Side chain substitutions in a minibinder against a JmjC domain-containing protein

The target was a JmjC domain-containing protein from Pseudomonadota, possibly a single domain of it: MIVPDKMTDKITLHGLGFIQVVLEGNQRLHVWHPELPRRKCYEHSAIHNHRFEFISRVLVGTQRNTIFNHFSANDGLHMTYLHEGSRSRNGGRPWTEDGRATFTVSTSQNITAGKEYYMPPYVFHRSDPLGNGKAATIMRKTHEATAGAHSSCLIGVEPDRDFDRYQLSPKQLWEFVEDVLLGESA

The starting design was a 93-residue minibinder: MKFNGFDFDKPFDFGSFDFKELLKIIRMAFKKGKELAKKVPPEEMLEKAVELAQEIKKELREQGYGEGAENAVNFALSLFLMYYDSEQAEKKQ

Computed backbone of the complex, before any changes:
Amino acid sequence: MIVPDKMTDKITLHGLGFIQVVLEGNQRLHVWHPELPRRKCYEHSAIHNHRFEFISRVLVGTQRNTIFNHFSANDGLHMTYLHEGSRSRNGGRPWTEDGRATFTVSTSQNITAGKEYYMPPYVFHRSDPLGNGKAATIMRKTHEATAGAHSSCLIGVEPDRDFDRYQLSPKQLWEFVEDVLLGESA
Amino acid sequence: MKFNGFDFDKPFDFGSFDFKELLKIIRMAFKKGKELAKKVPPEEMLEKAVELAQEIKKELREQGYGEGAENAVNFALSLFLMYYDSEQAEKKQ
Repeated sequence: MIVPDKMTDKITLHGLGFIQVVLEGNQRLHVWHPELPRRKCYEHSAIHNHRFEFISRVLVGTQRNTIFNHFSANDGLHMTYLHEGSRSRNGGRPWTEDGRATFTVSTSQNITAGKEYYMPPYVFHRSDPLGNGKAATIMRKTHEATAGAHSSCLIGVEPDRDFDRYQLSPKQLWEFVEDVLLGESA
Repeated sequence: MKFNGFDFDKPFDFGSFDFKELLKIIRMAFKKGKELAKKVPPEEMLEKAVELAQEIKKELREQGYGEGAENAVNFALSLFLMYYDSEQAEKKQ
């Protein structure tokens, strides 16, 4: 080993279909690529939140960031799921039903390279790469709360609890990172 | 962590630098790291990569680039070293 150990094993696949490279200073590089796998339930809807506040800057490509209003509703088209508890062997936290909801778009922005966006904790949103599906961002956590975060699925769509965050090797993940950072992007 | 004046823990800050130029610098620095790896044994790689980063930053300063460009070099070489270490760990298995 010639690089400090804390830098050596910090690349993983996220269930939303991007690569996460953990950097120091509460920062992460996120890399989207159209060939990356994602949880099957997110093919239909990927509205979620986080327990942390963050600022994200786009390095490559364009990200569409959509923020939603969220209302508990017995006739809502989505089921929300709370993530509390320990990660399993596949890297995911438990998915516990937390009630049906209606989501309506509050804002939607296209964030181009060099620009950034802000996200408060627990605000429902989704972020999608545009163009050829290749994008990269640097995110910095600015605050982290303690209550669990949420995901959602359309009613009738089962959460993909079996998604394996370790299905791709670090070498495979770095190949995608190189393609996005060193290649052309939309 | 710091090594020979290089701070791996420094937050990445682009500033207001022209973003197309920033990306070109990131790409150039990462590629130079890969070329360096072809010539340098693993036990020397950290020292040589840090030296490479300082050399690139000096050249950029002489061309009139500011701190944003230097931060791009730091970012690119830090990513390269993470890539390199991941590759070296795989070879040892």

The site on the target combined nonpolar strand residues, including V21, L23, L29, L59 and I138, with a helix bearing K171, W174, E178, L181 and L182. The binder faced it with an N-terminal loop and helices 1 and 3. Each step made substitutions in the incumbent, the best design so far, and was compared with it. Every structure here, and every gain, loss or tie, was estimated by computation rather than measured.

Step 1 altered the binder by Y83F, in helix 3, where the tyrosine had rested against target W174. Its predicted grip stayed about as it was. Phenylalanine kept the contact, suggesting that the hydroxyl contributed little. The starting design remained the incumbent, since a tie did not displace it.

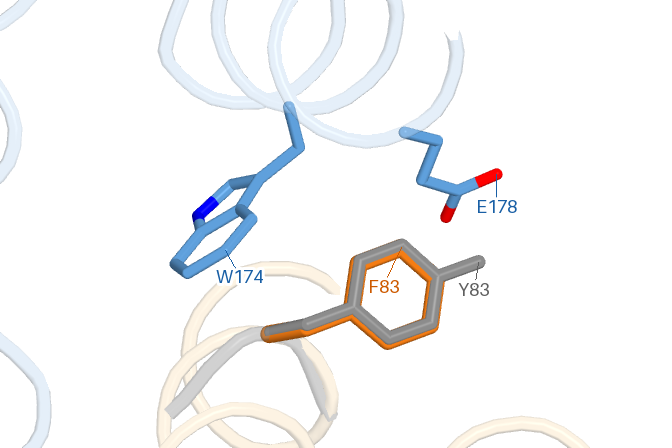
Binder Y83F beside target W174 and E178, with the old side chain gray, the new one orange and target residues blue. Only one of the repeated predictions is pictured each time, with dashes for its possible hydrogen bonds; a bond that most other predictions lack is treated as absent in the text.

Step 2 paired M1D, at the binder's N-terminus, with E90Q in helix 3. The methionine had touched target P4, and the glutamate target K171. The computed outcome for engagement was essentially no change, and neither was kept. Aspartate found no stable partner and glutamine only grazed target K171, so both original contacts seemed dispensable.

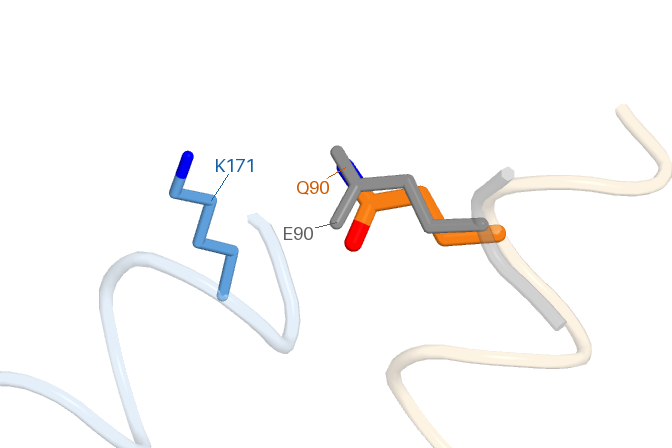
Binder E90Q beside target K171.

Step 3 combined P11Q in the loop with L46F in helix 2. The proline had brushed target Q27, while the leucine lay against target I2. The pair was predicted to be binding-neutral and was set aside. Glutamine made no lasting contact, and phenylalanine just reached target M1. The binder shifted, and contacts gained along helix 3 may have offset those lost elsewhere.

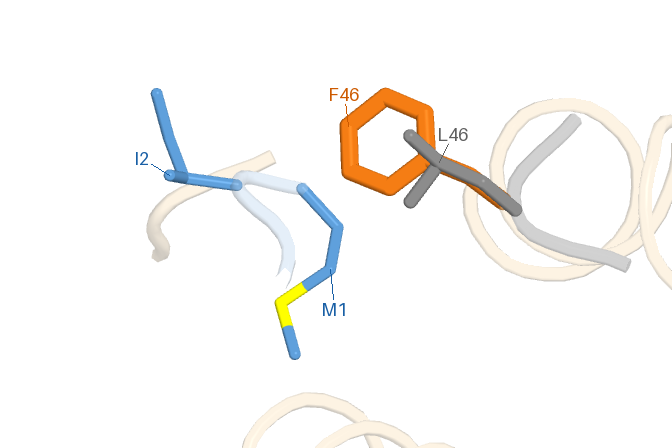
Binder L46F beside target M1 and I2.

Step 4 introduced F30Y in helix 1, where the phenylalanine had leaned on target E178 and L182. The modelled grip tightened, and this variant became the incumbent. Tyrosine preserved both contacts and added a hydrogen bond to target E178. A ring tipped with a hydroxyl suits a spot where nonpolar surface meets a carboxylate, which plausibly helped, at least in this version of the binder.

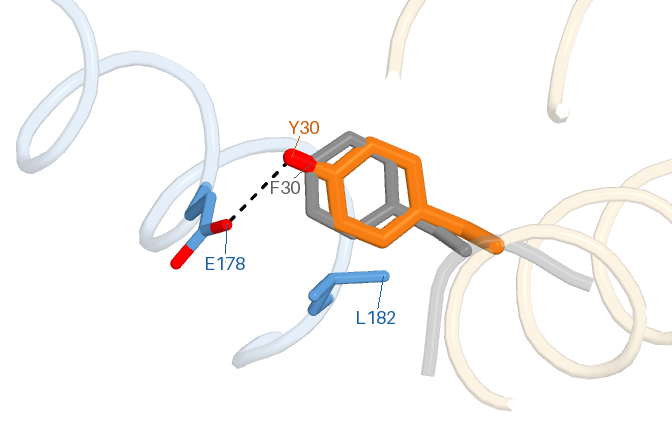
Binder F30Y beside target E178 and L182.

Step 5 made R27L in helix 1 and F75K in helix 3. The arginine had hydrogen-bonded to the backbone of target L181 and touched L182, while the phenylalanine covered target L59 and I138. The outcome was a large predicted loss, and the pair was dropped. The binder could not be placed reliably, leaving no new contacts to read. Burying a lysine in a nonpolar patch was a likely cost, though removing the arginine may also have mattered.

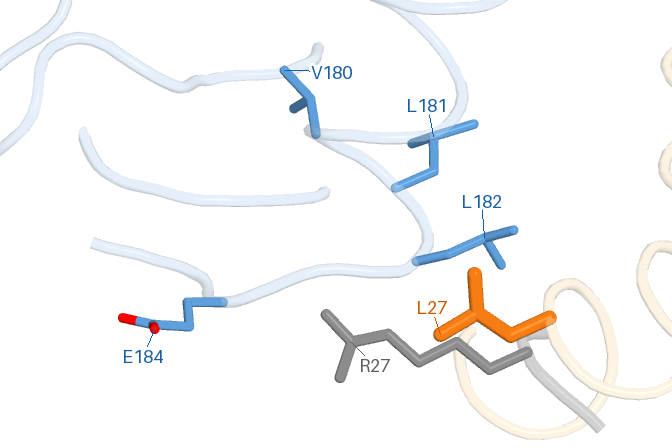
Binder R27L with target V180, L181, L182 and E184.

Step 6 tried M1R with F75V. In the incumbent, the methionine lay against target E24, and the phenylalanine against target L59 and I138. Together the substitutions hindered predicted binding and were discarded. In a shifted pose, arginine skimmed target I2 and valine had no consistent contact. Valine was probably too short to replace the ring, although its effect was not isolated.

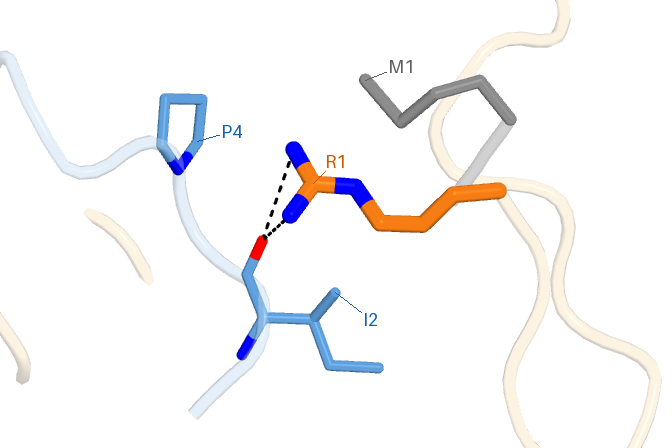
Binder M1R near target I2 and P4, with the old binder overlaid on the new pose.

Step 7 changed the binder by F14Q in the loop and L79E in helix 3. The phenylalanine had contacted target L59 and I138, and the leucine target L29 and W174. The computed grip loosened sharply, so the incumbent stood. No trustworthy pose emerged. Polar groups are costly to strip of water when a nonpolar surface offers them no partner, and either substitution could have incurred that penalty.

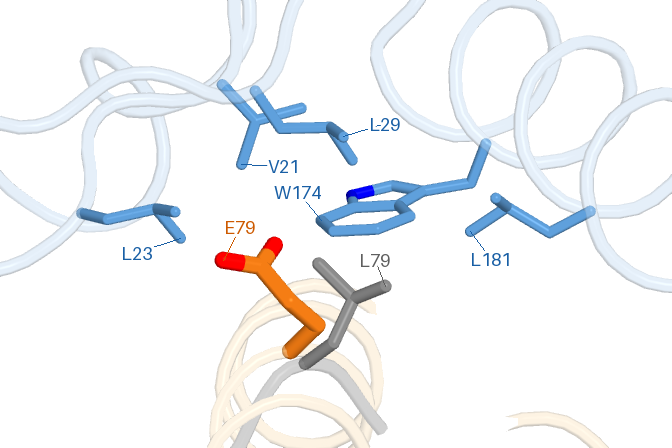
Binder L79E among target V21, L23, L29, W174 and L181, with the variant overlaid on the earlier pose.

Step 8 made S86I in helix 3, where the serine had only brushed target V3, P170 and W174. The predicted outcome for engagement was an improvement, and S86I joined F30Y in the incumbent. Isoleucine nestled against target M7, P170, K171 and W174, apparently filling space that serine had left open. The pose also adjusted, giving binder Y30 a hydrogen bond to target W174 and binder E87 a salt bridge to target K171.

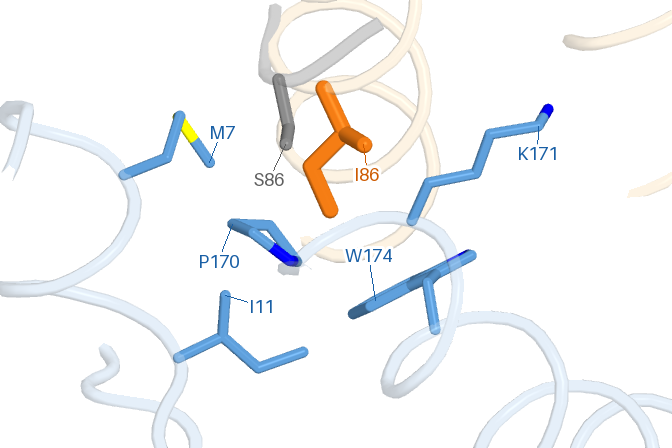
Binder S86I among target M7, I11, P170, K171 and W174.

Step 9 combined D9P in the loop with F19Y in helix 1. The aspartate had grazed target E24 and G25, and the phenylalanine sat against target L59, A113 and G114. For this binder, the pair was computed to be binding-neutral and was not retained. Proline had no persistent contact, while tyrosine kept the same neighbours, its hydroxyl seemingly adding little.

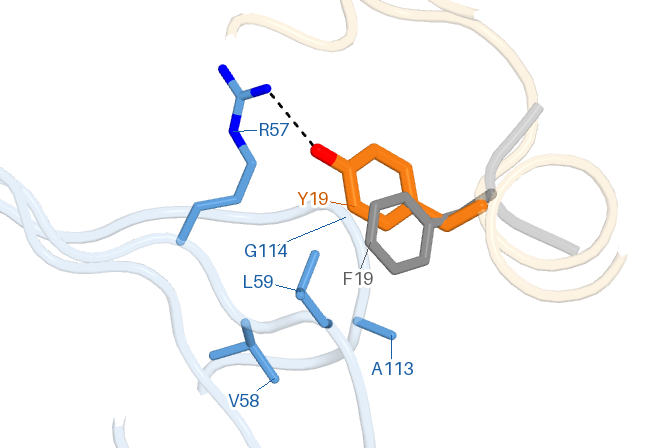
Binder F19Y beside target R57, V58, L59, A113 and G114.

Step 10 made D9S and F19N, again replacing the aspartate near target E24 and G25 and the ring against target L59, A113 and G114. The predicted grip tightened, and both substitutions entered the incumbent. Asparagine stayed against target A113 and G114 and hydrogen-bonded to the backbone of L59, while serine lightly touched target E24, G25 and Q27. The amide may have satisfied an exposed backbone group, and removing a negative charge near target E24 may have eased repulsion. Neither could be credited alone.

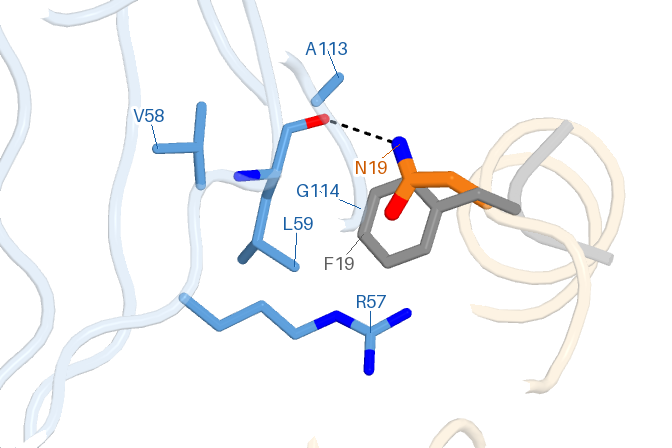
Binder F19N beside target R57, V58, L59, A113 and G114.

Step 11 tested K34R in helix 1, where the lysine had formed a salt bridge with target E178. The modelled outcome was no appreciable change, so lysine stayed. Arginine made the same bridge, implying that either positive side chain could serve.

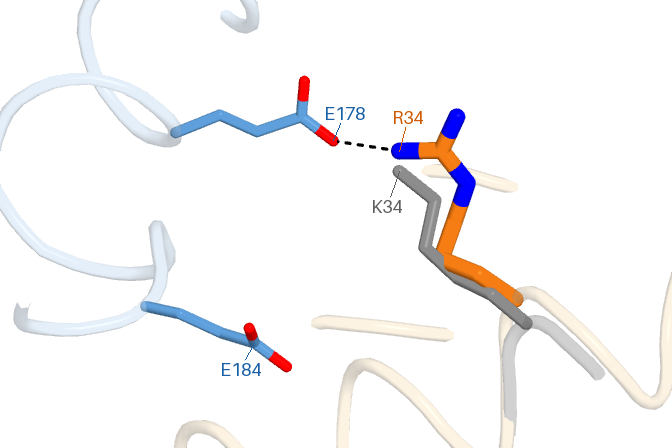
Binder K34R beside target E178 and E184.

Step 12 made R27K, replacing the arginine that bonded to the backbone of target L181 and lay along L182. This was binding-neutral in the prediction, and arginine was retained. Lysine still touched target L182 but moved its hydrogen bond to the backbone of target A186. A long side chain ending in a hydrogen-bond donor appeared sufficient.

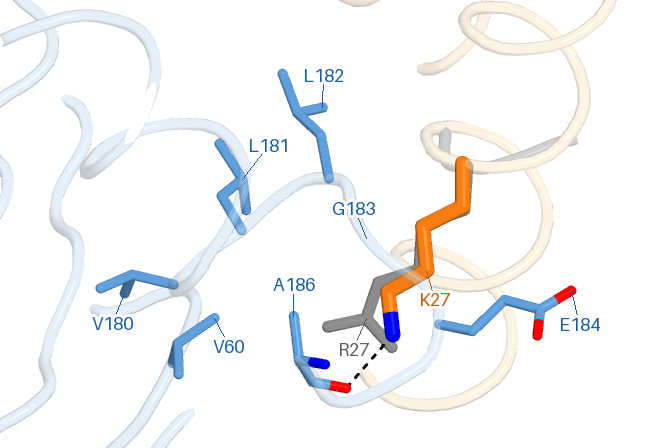
Binder R27K near target L181, L182, G183 and A186.

Step 13 altered helix 1 by N19G and L23A. The asparagine had bonded to the backbone of target L59 and touched A113 and G114, while the leucine met target V60. The binder's predicted grip loosened, and the pair was rejected. Glycine scarcely reached the asparagine's partners, and alanine only grazed target L59. The missing hydrogen bond, reduced packing and glycine's poor helix propensity were all plausible causes.

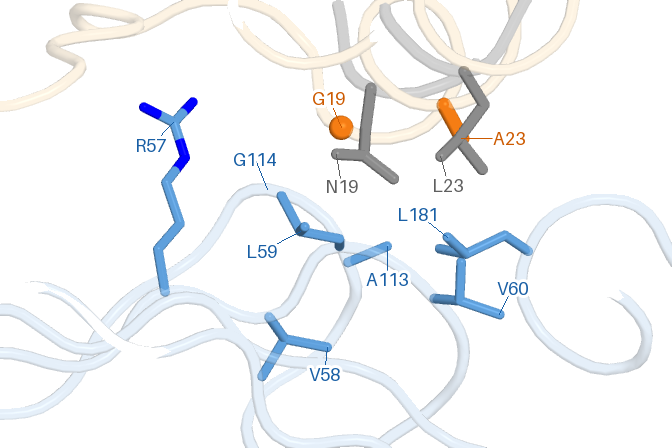
Binder N19G and L23A near target L59, V60, A113 and G114.

Step 14 introduced M82V in helix 3, where the methionine had contacted target K10, V21 and W174. The computed outcome for engagement was about even, and methionine stayed. Valine still reached target V21 and W174, and binder D85 gained a salt bridge to target K10. A smaller nonpolar residue seemed adequate, perhaps because its neighbours compensated.

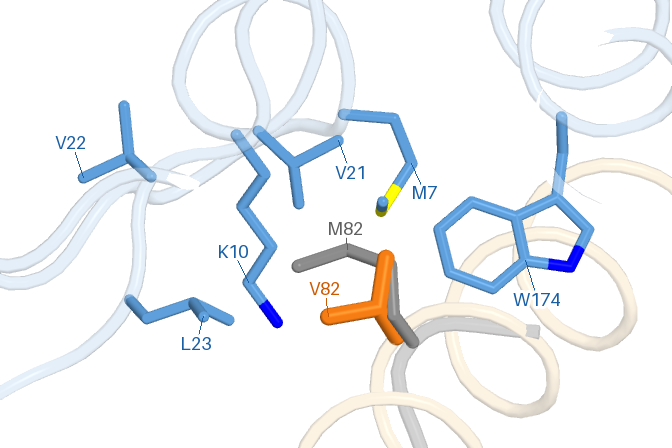
Binder M82V among target M7, K10, V21, L23 and W174.

Step 15 made F12L in the loop, where the phenylalanine had rested on target Q27 and hydrogen-bonded to it through the binder's backbone. For this binder, the substitution was predicted to be neutral and was not carried forward. Leucine preserved both interactions, so an aromatic ring appeared unnecessary.

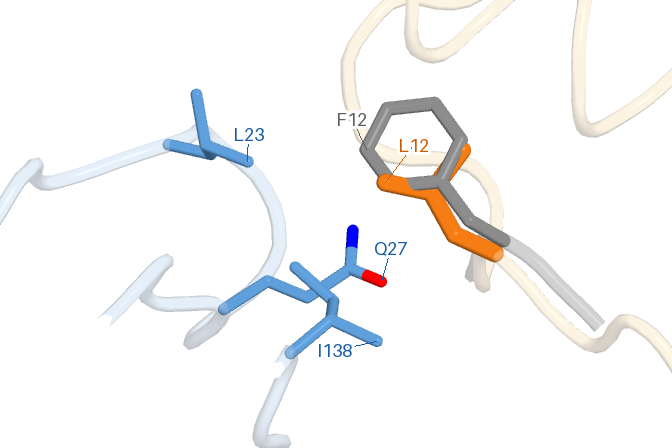
Binder F12L beside target L23, Q27 and I138.

Step 16 combined Y30F with M82V. The tyrosine had hydrogen-bonded to target W174 and E178 and touched L182, while the methionine met target K10, V21 and W174. The modelled grip remained much the same, and the incumbent was kept. Phenylalanine lay against target W174 and L182 without the hydrogen bonds, and valine against target V21 and W174. Given step 4, the hydroxyl's value seemed to depend on the surrounding design, though the contacts did not settle why.

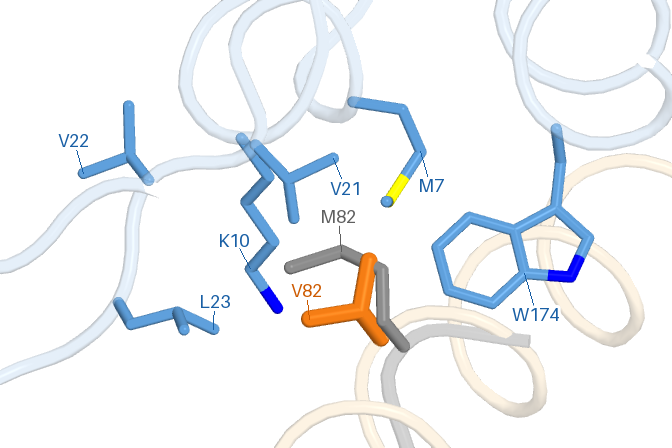
Binder M82V, from the paired variant, among target K10, V21, L23 and W174.

Step 17 paired P11W in the loop with Y83M in helix 3. The proline had touched target R140, and the tyrosine target W174. The predicted outcome for engagement was a loss, and neither was adopted. Tryptophan spread over target Q27, I138 and R140, methionine still met target W174, and binder F75 lost contact with target L181. These contacts did not clearly explain the result, but giving up proline's rigidity or tyrosine's ring may have contributed.

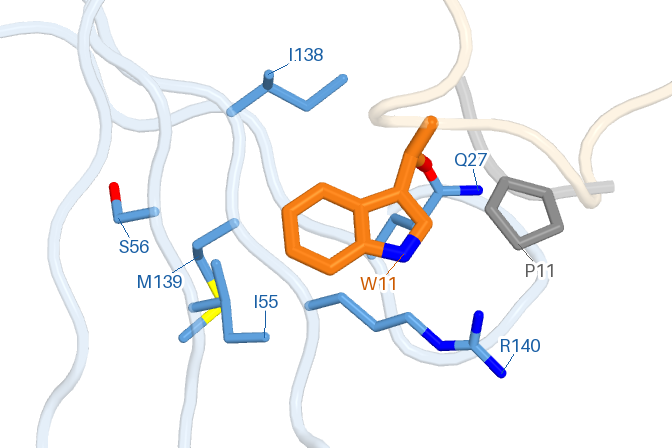
Binder P11W near target Q27, I138 and R140.

The best design overall carried D9S, F19N, F30Y and S86I. It ranked far above the start in predicted binding, and its interface was modelled with confidence.

Its sequence was: MKFNGFDFSKPFDFGSFDNKELLKIIRMAYKKGKELAKKVPPEEMLEKAVELAQEIKKELREQGYGEGAENAVNFALSLFLMYYDIEQAEKKQ

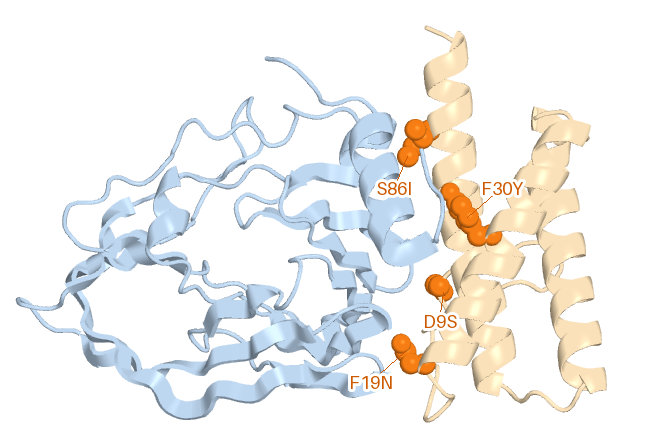
The whole final complex, with the target pale blue, the binder pale orange and side chains that differ from the start as orange spheres.

The predictions favored a nonpolar core, with binder F14 and F75 over the target strands around L59, and binder L79, M82, Y83 and I86 gathered around target W174. At binder position 86, isoleucine outperformed serine, whereas position 82 accepted valine and position 83 phenylalanine.

Around that core, they favored polar groups with specific partners: binder N19 at the backbone of target L59, in company with an uncharged serine at binder position 9; arginine or lysine at binder position 27 for the target's C-terminal backbone; and a positive charge at binder position 34 opposite target E178. Binder position 30 suited an aromatic ring, with tyrosine matching or beating phenylalanine.

The changes to avoid, all inferred from paired substitutions, were polar or charged residues at binder positions 14, 75 and 79, sharp trimming at 19, 23 or 75, loss of the donor at 27, and P11W together with Y83M.